# A helical minibinder against a glutaredoxin

The starting design was a 64-residue, three-helix minibinder that lay with its second and third helices against a glutaredoxin from Xanthomonadaceae. None of these binders was made or assayed, and all structures and binding effects are predictions.

Target sequence: MDEAELAISHSTPGQRFDGATQAPACAVAPAPKPQAITTDPRAVEFVHGIVRDKPVVLFALEWCEFCWAVRKFFARMAIPYESVDLDSVRYQADDMGLKIRDVLRHDFKAPTIPQVFIGGERVGGSTELFDAMRSGALRKRLDELGVPYDRAQQLDPYTLLPGWVHPRESA

Starting binder: QSIFERILAEFERALESGADPYDVWWDYYRRLVRNRDAVSEEEFRRYISRFNRIFFEYRRRRGQ

Here is the predicted structure of the unmutated complex.
């Protein structure tokens, strides 16, 4: 039970003599709650399975500039990864790409694409991945997992982001 | 007005409708991609860039 529902069910003072404690105010209706995200059990099994079984997983789209930046980064670092391209033919049947995206939103609080998982744990999108590279946390995690990468590469991954994102540093 | 310009204008309006913006983004992404072959890849990439900049600005204004 939701805490709000329990609070409603506990109080019983009869303010209006009808056995209910409240009548709706005529001028104020409760705002509708956002619809809950429902998930398909097969998509749940797929997402949780692949992030558990593969050391580096990218959930991506074909036409996404942030996804291109992450792919370029993995290529430049020579990091092997599993790519789940949600809009590819492989995931079109039964709208499986959308169902996978809904699992990411529901189970991982990850509403955007791309999303990166390493060692079964969510890193996040391009920004979180690139911050982990800058801090050294990514190299440490890849080493713990035995994932190969180009140790000599000194790329600043933020140079791979689309040019219009520069406002992060502007005044 | 091209089909892409119309899709982008409708997307901007749909973001203000009160619907879940991530569902709106997903729906309009698919509409753009469905029409991808009507233009060159370079032109399509520019429309996709505009689409995502619109969404990025929307999220930033709302404190995403």
């Amino acid at each position: 039970m939701d805490e709000a529902e329990l609070a409603i069910s506990h109080s019983t003072p009869g303010q209006r003599f009808d056995g209910a404690t409240q009548a709706p105010a005529c001028a104020v209706a409760p705002a509708p709650k956002p619809q809950a995200i429902t998930t398909d059990p097969r998509a749940v099994e797929f997402v949780h399975g692949i992030v558990r079984d593969k050391p580096v997983v990218l959930f991506a789209l074909e036409w996404c500039e942030f996804c291109w930046a992450v792919r370029k980064f993995f290529a430049r670092m020579a990091i092997p990864y599993e790519s789940v391209d949600l809009d590819s033919v492989r995931y079109q049947a039964d709208d499986m790409g959308l169902k996978i995206r809904d699992v990411l939103r529901h189970d991982f609080k990850a509403p955007t694409i791309p999303q990166v998982f390493i060692g079964g744990e969510r890193v996040g999108g391009s920004t979180e991945l690139f911050d982990a590279m800058r801090s050294g946390a990514l190299r440490k995690r890849l080493d713990e997992l035995g994932v190969p990468y180009d140790r000599a590469q000194q790329l600043d991954p933020y140079t791979l982001l689309p040019g219009w994102v520069h406002p992060r540093e502007s005044a | 007005q091209s089909i892409f310009e119309r899709i982008l204008a409708e997307f901007e309006r749909a973001l203000e409708s009160g619907a879940d913006p991530y569902d709106v983004w997903w729906d309009y992404y698919r509409r753009l991609v469905r029409n991808r072959d009507a233009v060159s890849e370079e032109e399509f990439r520019r429309y996709i860039s505009r689409f995502n900049r619109i969404f990025f600005e929307y999220r930033r204004r709302r404190g995403q």

At one end of the interface, binder Asp20 and Asp23 formed salt bridges with target Arg105, and Asp23 also with target Arg101. Nearby, binder Trp26 rested on a leucine-rich patch. Further along, side chains from both helices surrounded target Trp63, while helix 3 ran past target Trp164. Each mutant was built on the best design so far, called the template.

## 1. A9R and Y22E

Predicted affinity after A9R and Y22E stood below that of the template, which was retained. Binder Tyr22, in helix 2, had lain against target Pro111 and Thr112 and hydrogen-bonded through its backbone to target Arg101. Glutamate only grazed Arg101, and the binder shifted, losing its Asp20 bridge to target Arg105 and its Asp23 bridge to Arg101. The ring may have steadied this end. Binder position 9, in helix 1, made no lasting contact in either form.

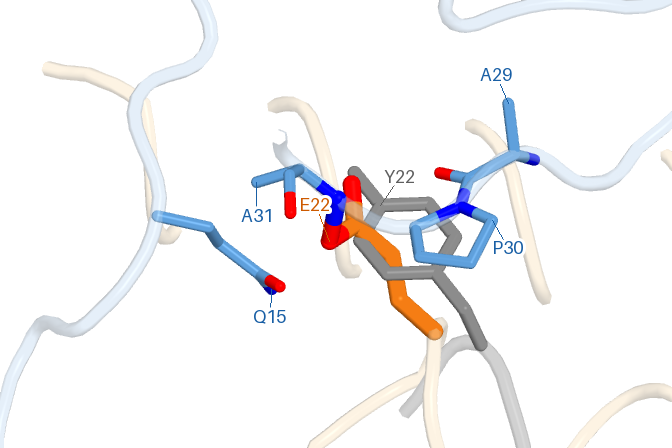
Y22E near target Gln15, Ala29 and Pro30, with the old binder laid onto the new pose, the old side chain gray, the new one orange and target residues blue. Here and below, any dashes link polar atoms that lie close in one sampled model; the description keeps to bonds found in a majority of the models.

## 2. D27F and E42R

Modelled engagement of the target by the D27F and E42R mutant intensified, and it became the template. Binder Asp27, in helix 2, had lacked a stable partner. In the adjusted pose, phenylalanine met target Ala29 and Pro30, nonpolar loop residues well suited to a ring. Binder position 42, in helix 3, stayed out of contact, although its share of the gain could not be separated.

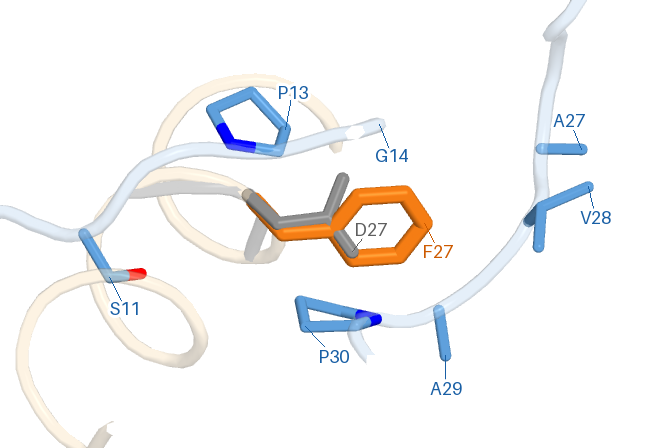
D27F beside target Val28, Ala29 and Pro30, with the old binder laid onto the new pose.

## 3. F27Q and F44L

For F27Q and F44L, the computed verdict was a loss, and neither was kept. Polar glutamine gave up the contact with target Ala29 and Pro30, whereas leucine in helix 3 still touched target Trp63, as phenylalanine had. The binder also moved, bringing its Asp23 near target Asp102. Both lost packing and repulsion between like charges may have contributed.

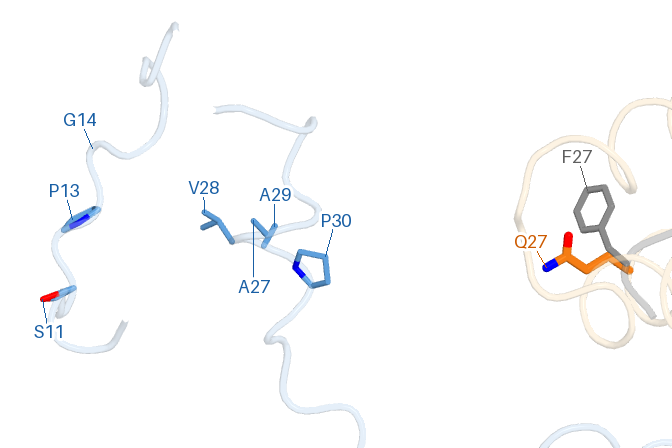
F27Q beside target Val28, Ala29 and Pro30.

## 4. W25Y and R60K

After W25Y and R60K, expected affinity rose above the template's, and both edits were carried forward. The smaller tyrosine in helix 2 only brushed target Leu61, against which tryptophan had rested. Binder position 60, in helix 3, had no steady partner before or after. The gain may have come from resettling of the binder, which brought its Phe56 against target Phe66 and Val165.

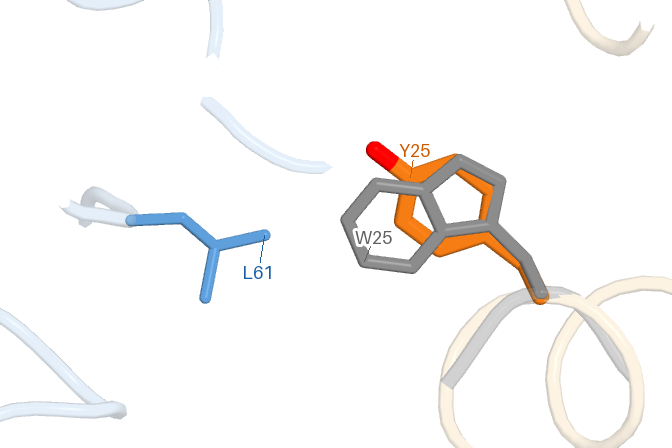
W25Y beside target Leu61, with the old binder laid onto the new pose.

## 5. E10M and N52Q

With E10M and N52Q, predicted engagement strengthened, making this mutant the template. Binder Asn52, in helix 3, had touched target Trp164. Glutamine, longer by a methylene group, reached target Cys64 as well, and that reach plausibly helped. Binder position 10, in helix 1, remained without a regular contact, while a change of pose renewed the packing of binder Phe27 against target Pro30.

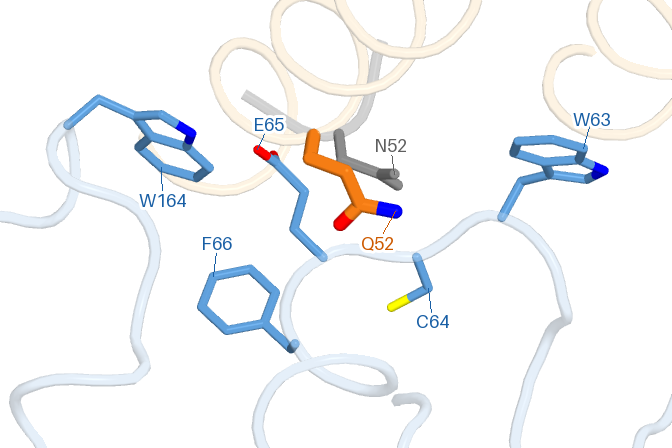
N52Q among target Trp63, Cys64, Glu65 and Trp164.

## 6. M10E and F27D

The reversions M10E and F27D brought a large predicted loss and were discarded. Aspartate surrendered the ring's contact with target Ala29 and Pro30, again suggesting a nonpolar preference there. As the binder moved, its Asp23 and Trp26 lost hold of target Arg101, and its Gln52 left target Cys64. Binder position 10 had no stable contact either way.

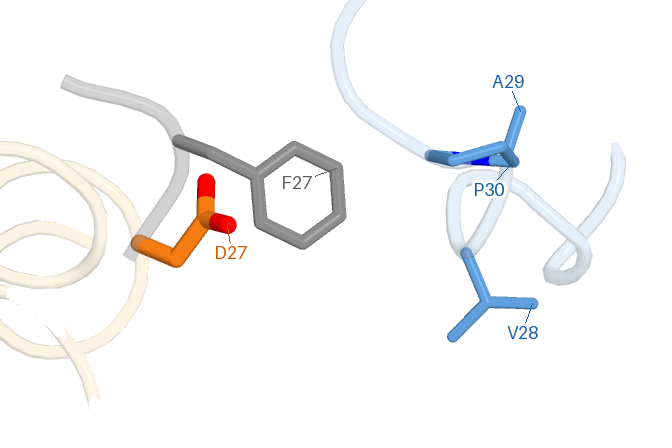
F27D beside target Val28, Ala29 and Pro30.

## 7. R30K and E57Q

Computed affinity after R30K and E57Q fell far below that of the template, which stayed in place. Binder Arg30, in helix 2, had formed a salt bridge with target Asp95, while binder Glu57, in helix 3, had no steady partner. Lysine keeps the charge but lacks arginine's reach and forked hydrogen-bonding group. That explanation remained conjecture, because the mutant could not be reliably placed on the target.

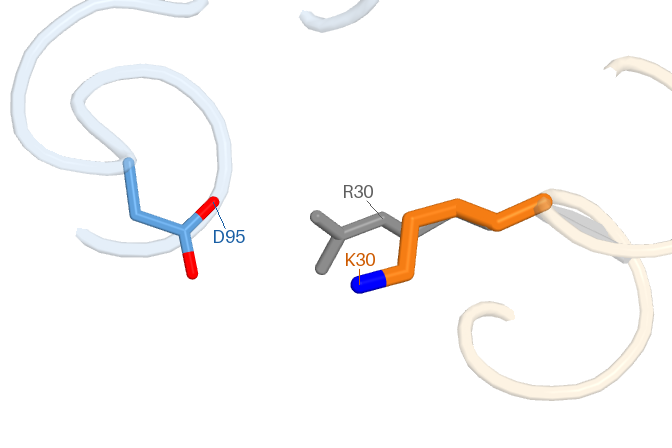
R30K near target Asp95, with the mutant laid onto the template's pose.

## 8. D23M and R36G

Predicted engagement by the D23M and R36G mutant waned sharply, and both helix 2 edits were dropped. Binder Asp23 had paired with target Arg101 and Arg105, and binder Arg36 had leaned on target Trp63. Methionine cannot form salt bridges, and glycine offers no side chain and tends to loosen helices. Either could have mattered, but no trustworthy pose emerged.

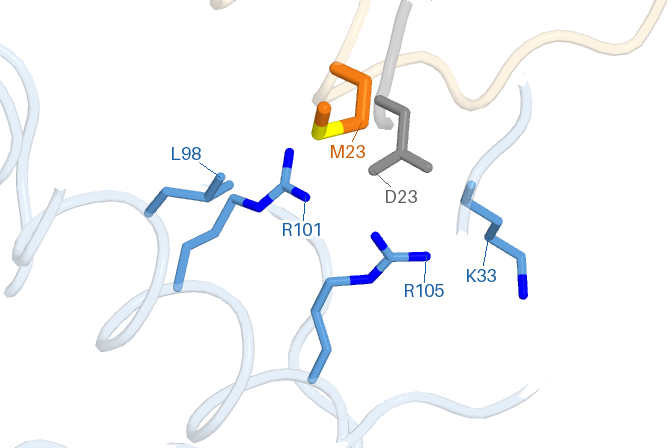
D23M near target Leu98, Arg101 and Arg105, with the mutant laid onto the template's pose.

## 9. F56V and K60L

The computed verdict on F56V and K60L was a heavy loss, so the template stood. In helix 3, valine still touched target Phe66 and Trp164, and leucine skimmed target Val165 where lysine had made no lasting contact. The pose moved, but the contacts explained little. A small, branched valine may cover aromatic partners less fully than phenylalanine and suit a helix less well.

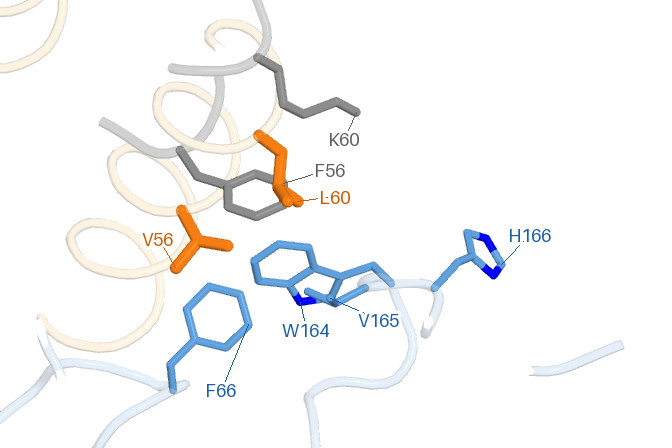
F56V and K60L beside target Phe66, Trp164 and Val165.

## 10. M10N and K60E

Expected affinity after M10N and K60E lay far below the template's, and neither edit survived. Neither binder position held a steady contact before or after, although the pose changed and binder Phe27 slipped off target Pro30. Direct contacts hardly accounted for so large a drop. The charge reversal or asparagine's weak preference for helices may have acted indirectly.

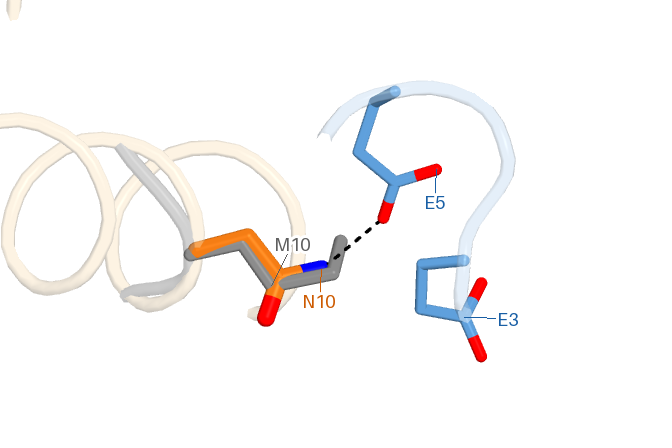
M10N near target Glu3 and Glu5, with the old binder laid onto the new pose.

## 11. D23Q and Y29V

Modelled engagement weakened greatly with D23Q and Y29V, and the mutant was set aside. Binder Tyr29, in helix 2, had nestled among target Leu61, Trp63 and Asp87, hydrogen-bonding to Asp87 and the Trp63 backbone. Valine has neither ring nor hydroxyl, and glutamine removed the charge facing target Arg101 and Arg105. Both were plausible causes, but the mutant's placement was too uncertain to assign contacts.

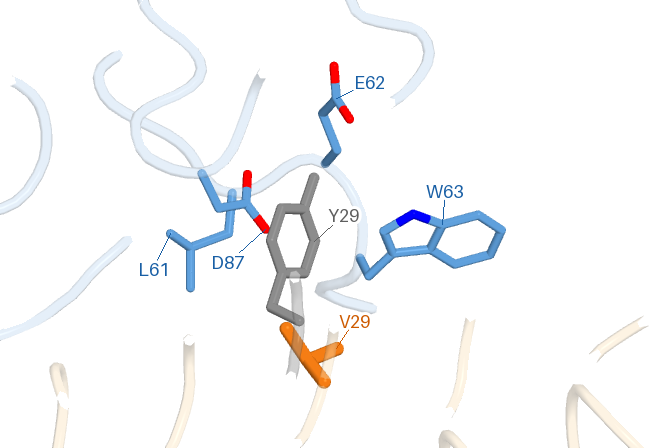
Y29V among target Leu61, Trp63 and Asp87.

## 12. M10E and W26F

M10E and W26F produced a large computed loss and were not adopted. Binder Trp26, in helix 2, had spanned target Leu61, Leu86, Gly97, Leu98 and Arg101. Of these, phenylalanine kept only Leu61 and Arg101, adding target Ile113, so the smaller ring probably filled the site less well. In the shifted pose, binder Glu10 met target Cys26 and binder Arg30 met target Leu98, evidently without compensating.

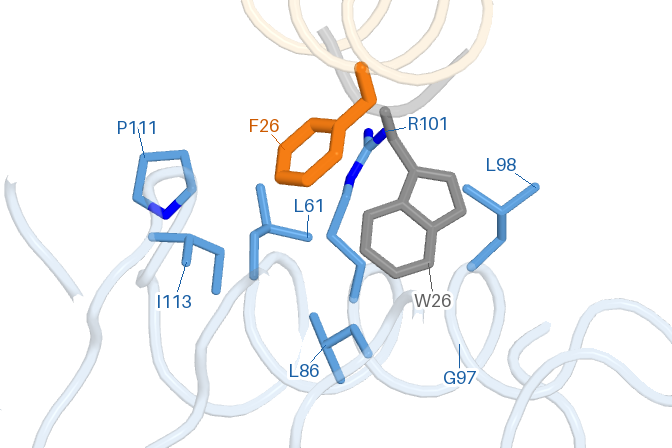
W26F among target Leu61, Leu86, Leu98, Arg101 and Ile113.

## 13. M10A and R36K

Predicted affinity after M10A and R36K exceeded that of the template, which this mutant replaced. Lysine, with a long aliphatic stem like arginine's, preserved the packing against target Trp63. Alanine, like methionine, made no steady contact, but the binder resettled and its Tyr28 gained a hydrogen bond to the backbone of target Ala27. The benefit may therefore have been indirect, and could not be assigned to either edit.

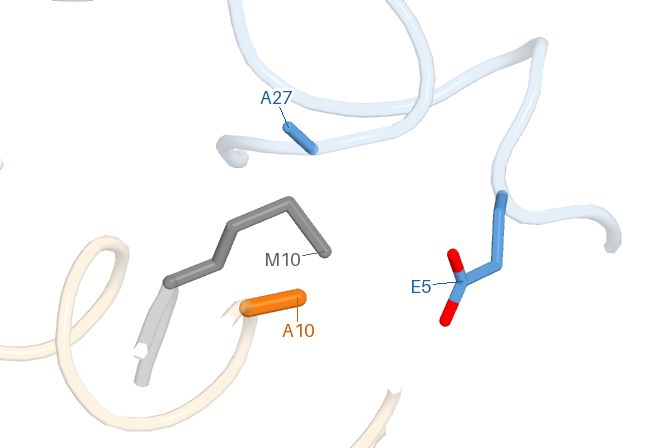
M10A near target Glu5 and Ala27.

## 14. R45F and R53E

Engagement by the R45F and R53E mutant was predicted to fall steeply, and both helix 3 edits were rejected. Phenylalanine retained arginine's contact with target Trp68 but exchanged target Trp63 for Glu65. Glutamate still touched target Trp164, and movement brought binder Phe56 against target Val165. Since much packing persisted, the cost may have lain in removing positive charge near tryptophan rings and an acidic side chain.

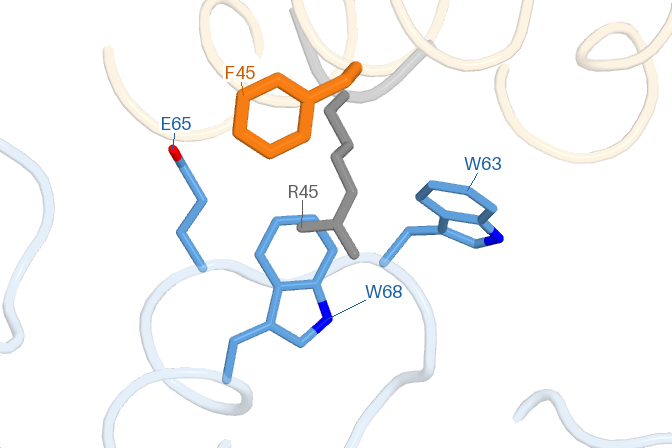
R45F beside target Trp63, Glu65 and Trp68.

## 15. G18M and S49L

For G18M and S49L, the predicted verdict was a large loss, leaving the template unchanged. Binder Ser49, in helix 3, had hydrogen-bonded to target Glu65 and Trp164. Leucine, bulkier and without a hydroxyl, scarcely met either, which suggested a site for a small polar group. Binder loop position 18 stayed out of contact, while the altered pose parted binder Tyr22 from target Arg105.

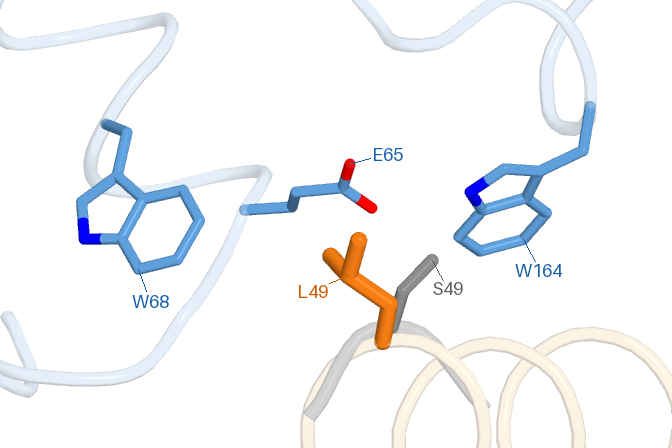
S49L beside target Glu65, Trp68 and Trp164.

## 16. A19L and Q52R

Modelled affinity after A19L and Q52R stood far below the template's, and neither was kept. Binder Ala19, in a loop, had lightly touched target Ala29, Pro30 and Pro32. Binder Gln52 had by then acquired hydrogen bonds to the backbone of target Trp63 and Glu65, alongside its packing against Cys64 and Trp164. Larger side chains may have crowded either site, but there was no dependable pose to confirm this.

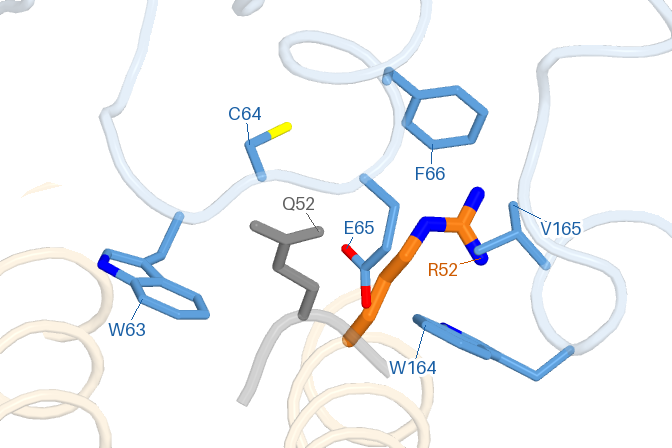
Q52R among target Trp63, Cys64, Glu65 and Trp164.

## The final design and the target's preferences

The best design was mutant 13: QSIFERILAAFERALESGADPYDVYWFYYRRLVRNKDAVSEREFRRYISRFQRIFFEYRKRRGQ

It differed from the start by E10A, W25Y, D27F, R36K, E42R, N52Q and R60K, and its predicted binding was far better. Its confidently modelled interface also included a salt bridge from binder Arg31 to target Glu5.

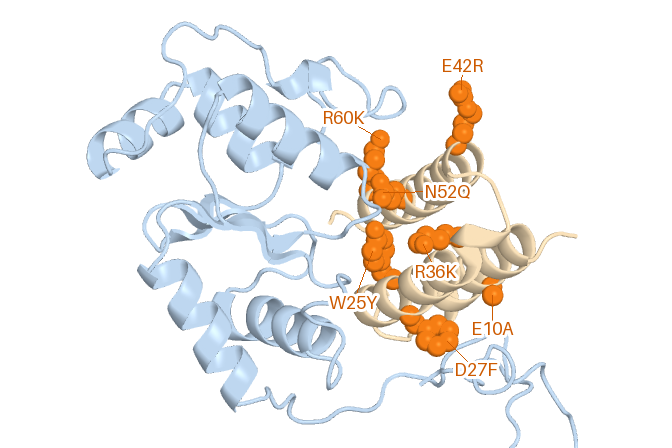
The final complex, with the target pale blue, the binder pale orange and side chains that differ from the start as orange spheres.

Because edits came in pairs, preferences at single positions remained inferences. On binder helix 2, the predictions favored aromatic side chains: Tyr22 against target Pro111 and Thr112, Trp26 on the leucine-rich patch, and Tyr29 bonded to target Trp63 and Asp87. They also favored binder Phe27 over polar alternatives, although its loop contact was not a steady feature of the final model. Complementary charges flanked these rings, with binder Asp20 and Asp23 facing the target's arginines and binder Arg30 facing target Asp95.

Around target Trp63 and Trp164, the predictions favored a binder with a long basic side chain at 36, phenylalanine at 44 and 56, arginine at 45 and 53, and hydrogen-bonding serine and glutamine at 49 and 52. They disfavored mutants that shrank the well-packed rings (position 25 was an exception), removed or reversed interface charges, or put bulky residues in place of those hydrogen-bonding side chains.